Substitutions in a minibinder against a Rhodospirillaceae protein tyrosine phosphatase

The target was a protein tyrosine phosphatase from a Rhodospirillaceae bacterium.

Target sequence: MDHNLFRSAQIYGKYITPLLRLHAIATVVNLRGANPRSRWYNPEKSLCEELGIWHVDHSLHSRRLPKQEILIDLLETFNNAPRPLLIKCSGGADRTGLAAAIFLLNEWGVNSIPQAVKQISFLPYLHLPRQNQKWIKHFPSFFASTHNGVSLCEWIKHTYSTELFSSWLCQNELKGTWFE

Starting binder sequence: SEEEELREAVEDLKELASVAASFHAVNPDNEEKYAESRKAVFEARRLLKSGKYSLEEVRRKSEEILKLLQ

Co-folded model of the target and the binder:
């Protein structure tokens, strides 16, 4: 029953608050970026303030390869924010699946590749990628094939780039699975 | 009214199904619980899409999903 990470779609409605309390969520990690003009952002942030939950914003995109700096910032949150964490985006399947996979790879390394890939799967998480989202499920394989024995954190800091990932995707017959 | 109660129960089930479809613990060893949640969500959505349901059926499905979210 002790969990470090939960995942979700956009949080709202009367049933999410009891779950945040039940599981003692300490930090909500918003993967949609800050958006004070939207109908969802301020209510989400206010709910966290009312419940004493830390609220952290990151801008992941499901159709573009992530920039190195975004991944570094995400890892800092995973390593330093009070746990348990709840990661969420809009649909809870694409950006949230990627972030969940990154969390597992950060915690358990290459031994967690099968579990990381599962986080970006149609079953059970209903990841059903459009053409420009199909790159997402290959992030764990990219790490696995290029990490040369270093941790995910070291690999992100010193090896990862969008250019390397795009080149690797092309070499693996996955050209056109992201938007540039 | 009975019609208003059914409408509210349907909206509650839609919200619960949405939460259950996406709210999960992330744990390498928790596969079986995810499968149960996914099945319950599928059944709830199939029930609602059928258009053939009673207040009791909708409430029973909501209770099932609530238990799975615990």
């Amino acid at each position: 029953m002790d969990h470090n990470l939960f995942r979700s779609a956009q949080i709202y409605g009367k049933y999410i608050t009891p779950l945040l309390r039940l599981h003692a969520i300490a930090t909500v990690v918003n993967l949609r970026g800050a958006n004070p003009r939207s109908r969802w952002y301020n209510p989400e942030k206010s709910l966290c303030e009312e419940l004493g939950i830390w609220h952290v914003d990151h801008s992941l995109h499901s159709r573009r390869l992530p920039k190195q700096e975004i991944l570094i910032d995400l890892l800092e949150t995973f390593n330093n924010a009070p746990r348990p964490l709840l990661i969420k985006c809009s649909g809870g399947a694409d950006r949230t699946g990627l972030a969940a996979a990154i969390f597992l790879l950060n915690e358990w390394g290459v031994n967690s590749i099968p579990q990381a890939v599962k986080q970006i799967s149609f079953l059970p998480y209903l990841h059903l990628p459009r053409q420009n989202q199909k790159w997402i499920k290959h992030f764990p394989s990219f790490f696995a094939s290029t990490h040369n024995g270093v941790s995910l954190c070291e690999w992100i800091k010193h090896t990862y780039s969008t250019e390397l990932f795009s080149s690797w995707l092309c070499q693996n017959e996955l050209k056109g699975t992201w938007f540039e | 009214s009975e019609e208003e109660e059914l409408r509210e129960a349907v909206e509650d089930l839609k919200e619960l199904a949405s939460v259950a479809a996406s709210f999960h613990a992330v744990n390498p060893d928790n596969e079986e619980k995810y499968a149960e949640s996914r099945k319950a969500v599928f059944e709830a959505r199939r029930l609602l899409k059928s258009g053939k349901y009673s207040l009791e059926e909708v409430r029973r499905k909501s209770e099932e999903i609530l238990k799975l979210l615990q």

All structures and outcomes below were computed, and none was measured experimentally.

The S22T/H24E/N30H mutant was predicted to bind the target less well than the starting design, which remained the incumbent. In the binder's first helix, T22 lost the serine's contact with target S8 and its hydrogen bond to the backbone of target A9. In the following loop, E24 added a hydrogen bond to target Y125, while H30 was peripheral. No single substitution could be blamed.

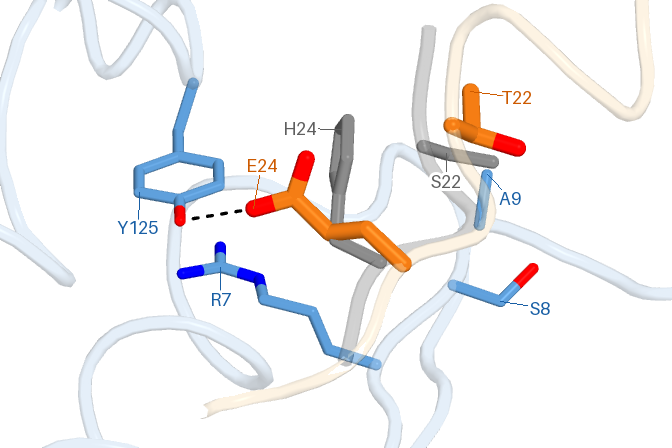
H24E and S22T near target R7, S8, A9 and Y125, with old side chains in gray, new ones in orange and target residues in blue. Here and below, any dashes link polar atoms that lie close in one sampled model; only those that persist from model to model count as bonds in the text.

With Y34F in place, predicted binding stayed level, and the incumbent was retained. This loop residue still lay against target P124 and also reached Y125, so its hydroxyl appeared dispensable.

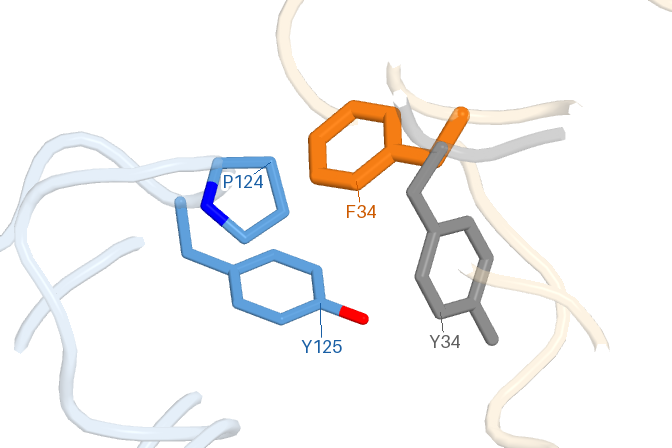
Y34F with target P124 and Y125.

The S22R mutant's computed binding paralleled the incumbent's, and it was not adopted. Arginine gave up target S8 and the hydrogen bond to A9, but reached L126 and bonded to the G91 backbone. The gains and losses may have cancelled.

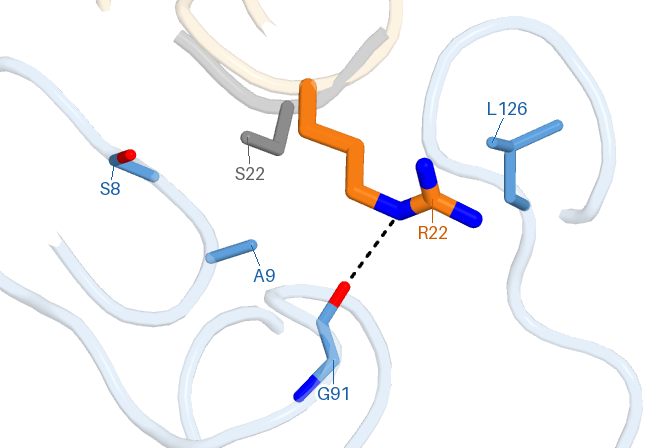
S22R with target S8, A9, G91 and L126.

When H24G was introduced, predicted binding improved greatly, and this mutant became the incumbent. Glycine dropped the histidine's contact with target Y125 but preserved the main-chain hydrogen bond to R7, a strand residue. Binder V26 gained contact with target Q119. Removing the side chain may have relieved crowding or allowed a backbone conformation better suited to the strand.

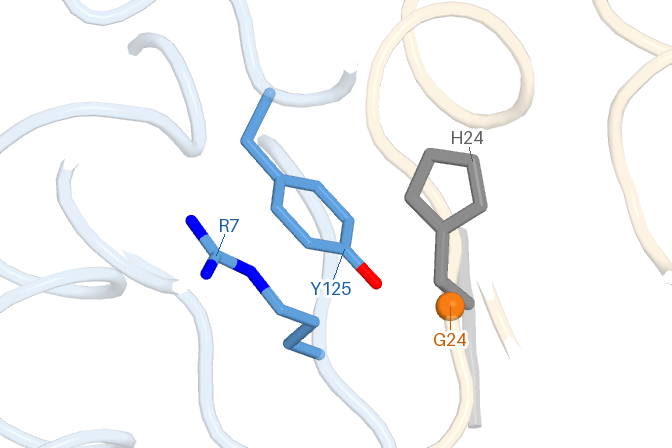
H24G with target R7 and Y125.

Carrying E15R/L16F/S22A, the modelled complex appeared much less stable than the incumbent's, and the mutant was discarded. In the first helix, R15 still met target Y12, F16 reached target L19 as well as Y15, and A22 settled against target S8, A9 and G92. These added contacts did not explain the decline.

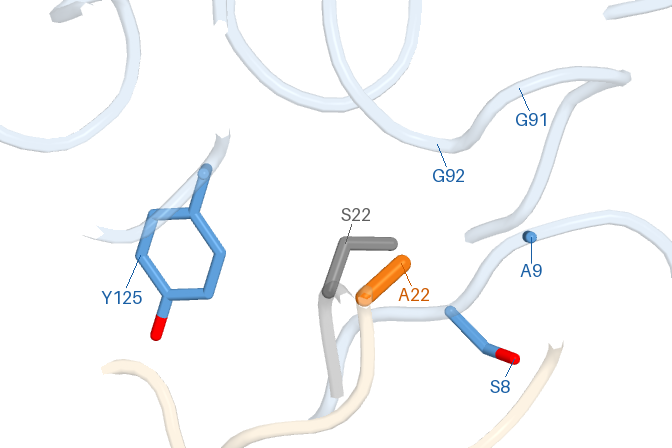
S22A with target S8, A9, G91, G92 and Y125.

For A25S, the predicted effect on binding was strongly unfavorable. Serine touched target F6 as alanine had, but binder E15 and S62 lost contact with target Y12 and Y15, respectively. A hydroxyl beside the aromatic ring of F6 may have paid a cost for shedding water. Alanine was kept.

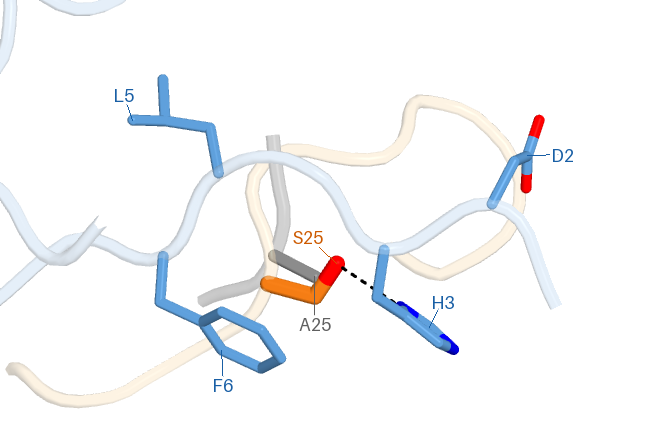
A25S with target D2, H3, L5 and F6.

The V19I mutant was a poorer predicted binder than the incumbent and was set aside. This first-helix position exchanged contact with target I16 for Y15. Binder D12 and E15 gained hydrogen bonds, but V26 lost target Q119, suggesting that the extra carbon disturbed how the binder was seated.

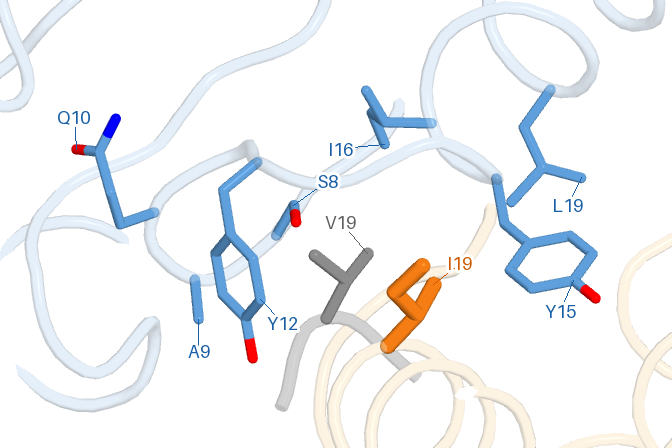
V19I with target S8, A9, Q10, Y12, Y15, I16 and L19.

With L16N/E31K/L66F in place, computed binding fell sharply, leaving the incumbent unchanged. N16 put a polar amide against target Y15, and F66, in the third helix, retained the leucine's contacts with target Y15 and P18. In the loop, K31 lost the glutamate's marginal contact with target K118, possibly through charge repulsion. The individual effects were unresolved.

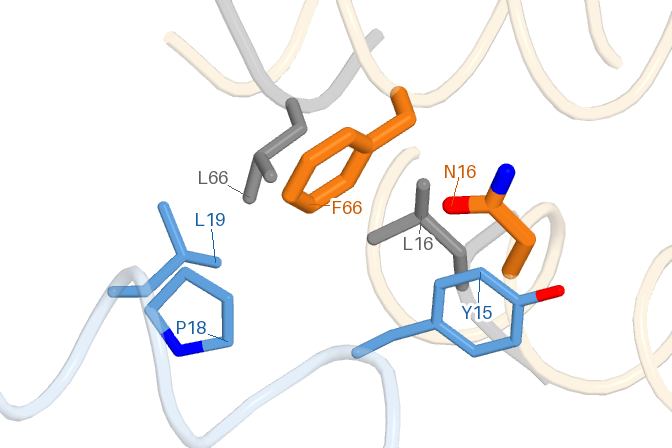
L66F and L16N with target Y15, P18 and L19.

The F23L/N27I/E31L mutant substantially underperformed the incumbent in predicted binding and was dropped. In the binder's loop, I27 gained contacts with target N4, F103, L104 and W108 and a main-chain bond to L5, while L31 reached target P124. However, L23 no longer filled the phenylalanine's place against target F6, L19 and H23. Loss of that aromatic anchor was a plausible cause, though it was not tested alone.

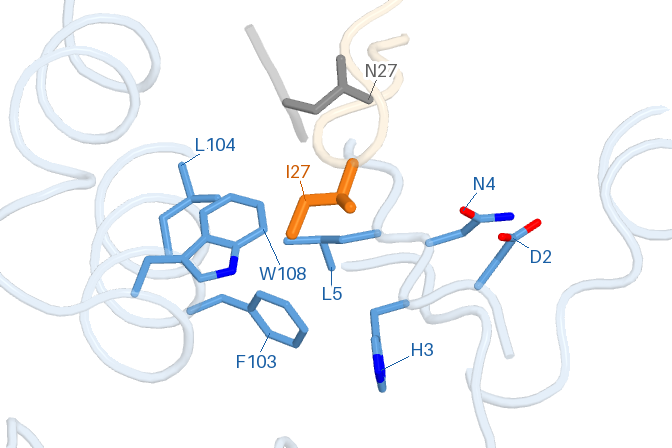
N27I with target D2, H3, N4, L5, F103, L104 and W108.

When L16Y was introduced, modelled binding declined markedly, so leucine was retained. Tyrosine still met target Y15, but the binder shifted on the target, and its second-helix residue R38 lost target P124. The ring was probably too bulky for the original arrangement.

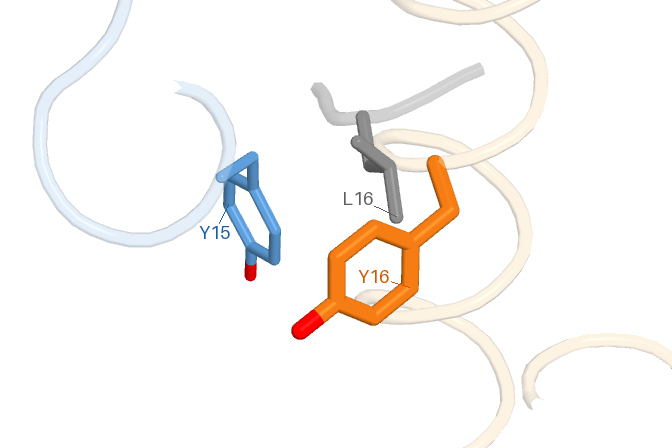
L16Y with target Y15.

Carrying L16T, the predicted complex appeared far less stable, and the incumbent stood. The shorter, more polar threonine only grazed target Y15, and binder S62 lost contact with that ring. Together with the other replacements at position 16, this suggested a need for leucine's particular size and nonpolar shape.

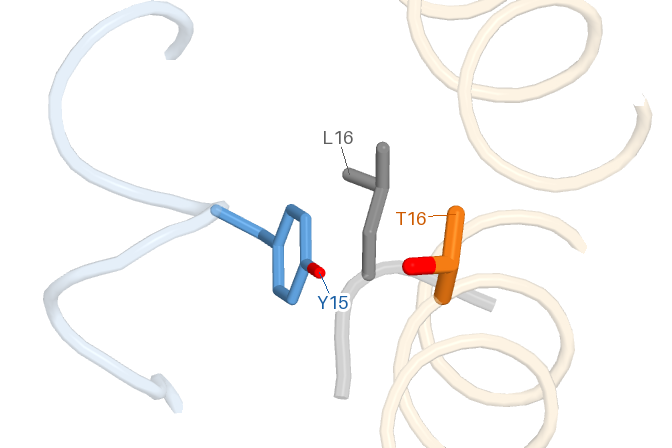
L16T with target Y15.

For E15V/S22T/V41A, the predicted effect on binding was favorable, and the mutant became the incumbent, retaining G24. V15 offered target Y12 a nonpolar neighbor in place of a charged one. Where serine had made only glancing contacts, T22 rested against target G92 and L126 and formed a hydrogen bond to R7 involving the backbone. A41, in the second helix, made no lasting target contact, as was true of valine. Credit could not be divided, and S22T had also appeared in the first mutant, in a different background.

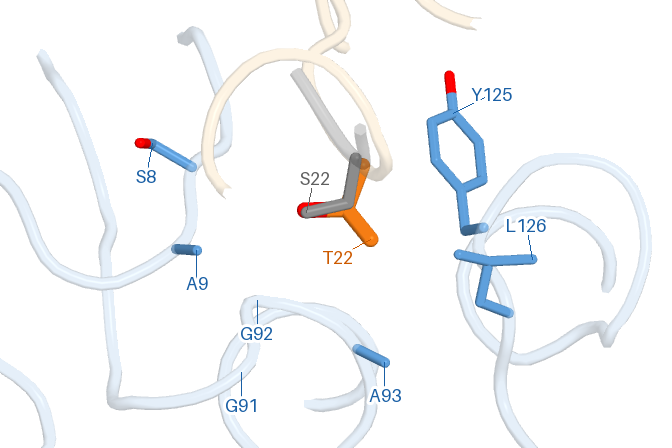
S22T with target S8, A9, G91, G92, A93, Y125 and L126.

The G24Q/N30I/Y34F mutant was predicted to be a much worse binder than the incumbent and was rejected. Q24 restored a side chain against target Y125, I30 made no lasting contact, and F34 met target P124 and Y125. Binder T22 lost its interactions with target R7 and L126. The result was consistent with a preference for glycine at position 24, although the other substitutions may have contributed.

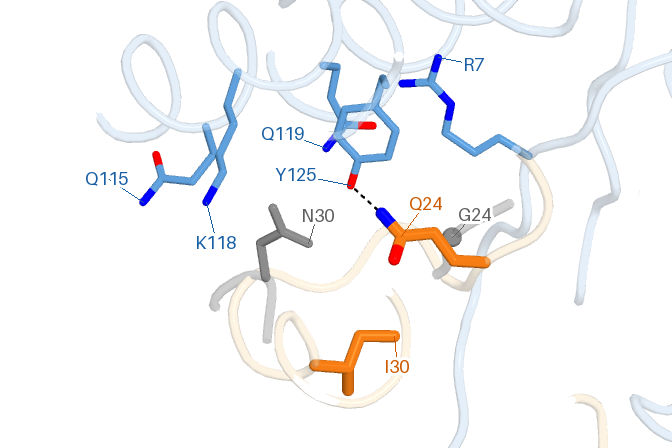
G24Q and N30I with target R7, Q115, K118, Q119 and Y125.

With E32A/R59W/S62W in place, predicted binding fell steeply, and the incumbent was kept. A32 removed a salt bridge from the binder's loop to target K118, although binder E31 formed one instead. In the third helix, W59 removed a positive charge near target K14 but made no lasting contact. W62 placed a large ring against target Y15, and binder L66 lost target L19, possibly through crowding.

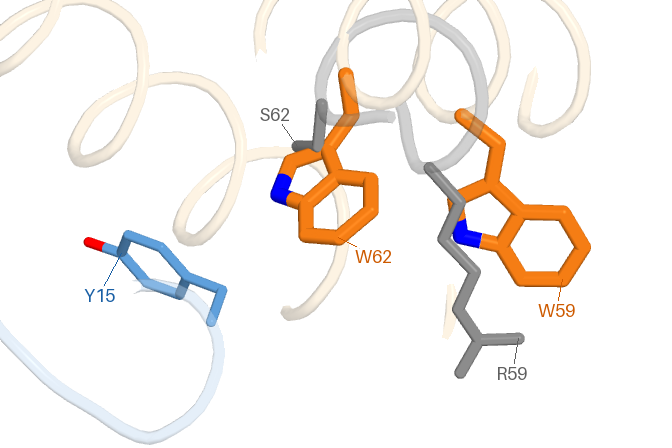
S62W and R59W with target Y15.

The E32A mutant matched the incumbent in computed binding and was not carried forward. The salt bridge to target K118 disappeared, while binder E31 moved against that lysine. The bridge therefore seemed expendable, which implicated one or both tryptophans in the preceding decline.

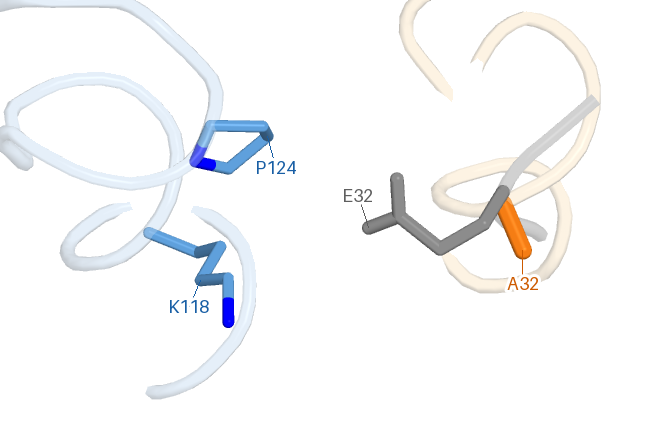
E32A with target K118 and P124.

When A25I was introduced, predicted binding held steady, and alanine was retained. Isoleucine kept the contact with target F6 but lost H3. Set beside A25S, this suggested that the position tolerated nonpolar bulk more readily than a hydroxyl.

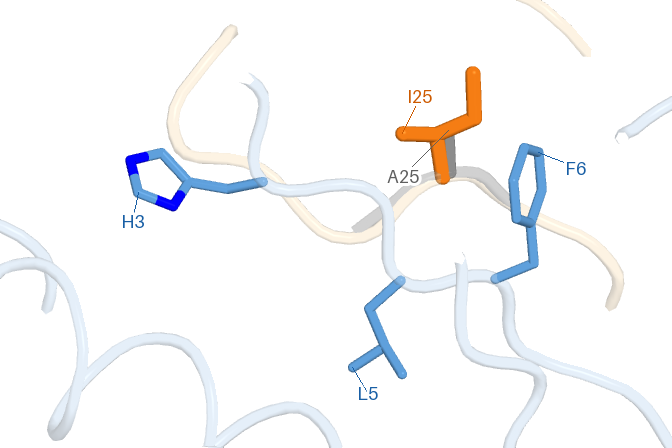
A25I with target H3, L5 and F6.

Carrying V19K/N30Y/E32Y, the modelled complex appeared considerably less stable, and the mutant was not kept. K19 reached target Y12 and bonded to the Q10 backbone, Y30 met target H3, and Y32 gave up the K118 salt bridge. Binder T22 and P28 lost hydrogen bonds to target R7 and Q115, respectively. Placing a charge near target I16 and L19 may have been costly, but this was not isolated.

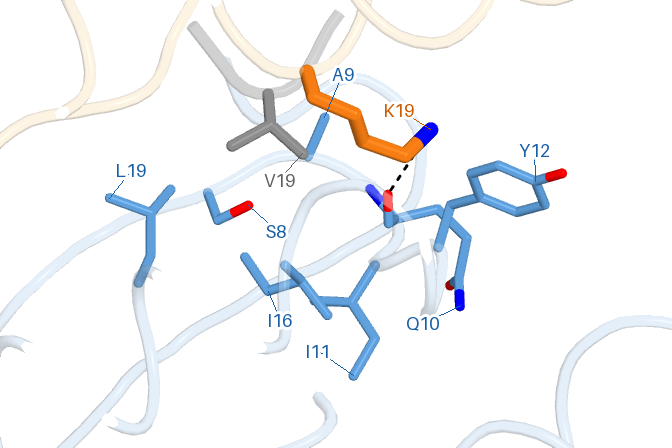
V19K with target S8, A9, Q10, I11, Y12, I16 and L19.

For V26T, the predicted effect on binding was unfavorable, and valine was kept. Threonine preserved the loop's main-chain bond to target L5 and its contacts with L5 and L104, but lost R7, A100 and Q119. Because the two side chains are similar in shape, the hydroxyl was the likely liability in this largely nonpolar site.

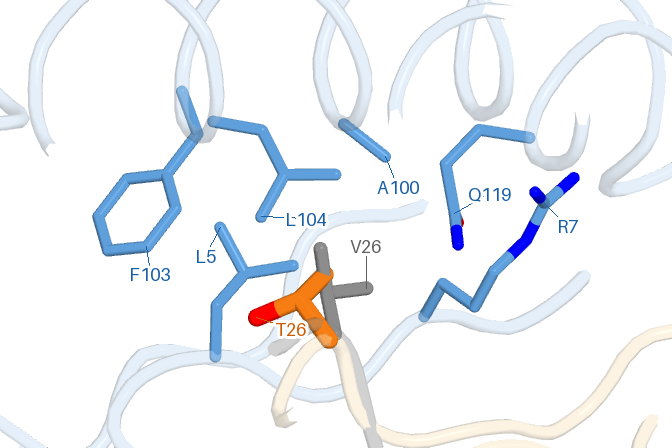
V26T with target L5, R7, A100, F103, L104 and Q119.

The best design overall carried E15V/S22T/H24G/V41A. It was predicted to bind far better than the starting design, with a confidently modelled interface.

Final binder sequence: SEEEELREAVEDLKVLASVAATFGAVNPDNEEKYAESRKAAFEARRLLKSGKYSLEEVRRKSEEILKLLQ

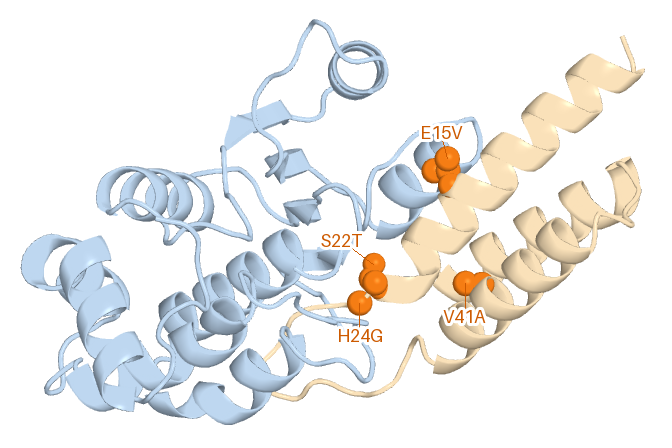
The final complex, with the target in pale blue, the binder in pale orange and side chains that differ from the start as orange spheres.

The predictions favored a binder loop running along the target's L5 to R7 strand, held by main-chain hydrogen bonds from G24 and V26. Glycine at position 24 gave the only gain traceable to a single substitution. Around it, the models preferred nonpolar side chains at position 25, beside target F6, and at position 26, against target L5, A100 and L104. Phenylalanine at position 23, against target F6 and L19, was probably also important. On the helical side, they favored leucine at position 16 against target Y15 and valine at position 19, while binder L66 and L69 covered target P18 and L19. Binder V15, T22 and A41 were beneficial as a set.

The predictions disfavored hydroxyls at binder positions 25 and 26, a bulkier or more polar residue at 16, enlargement at 19 or 24, and the pair of tryptophans at 59 and 62. The hydroxyl of binder Y34 and the salt bridge from binder E32 mattered little where tested. Added contacts often accompanied weaker predicted binding, so a close fit along the strand and around target Y15 appeared more valuable than a larger interface.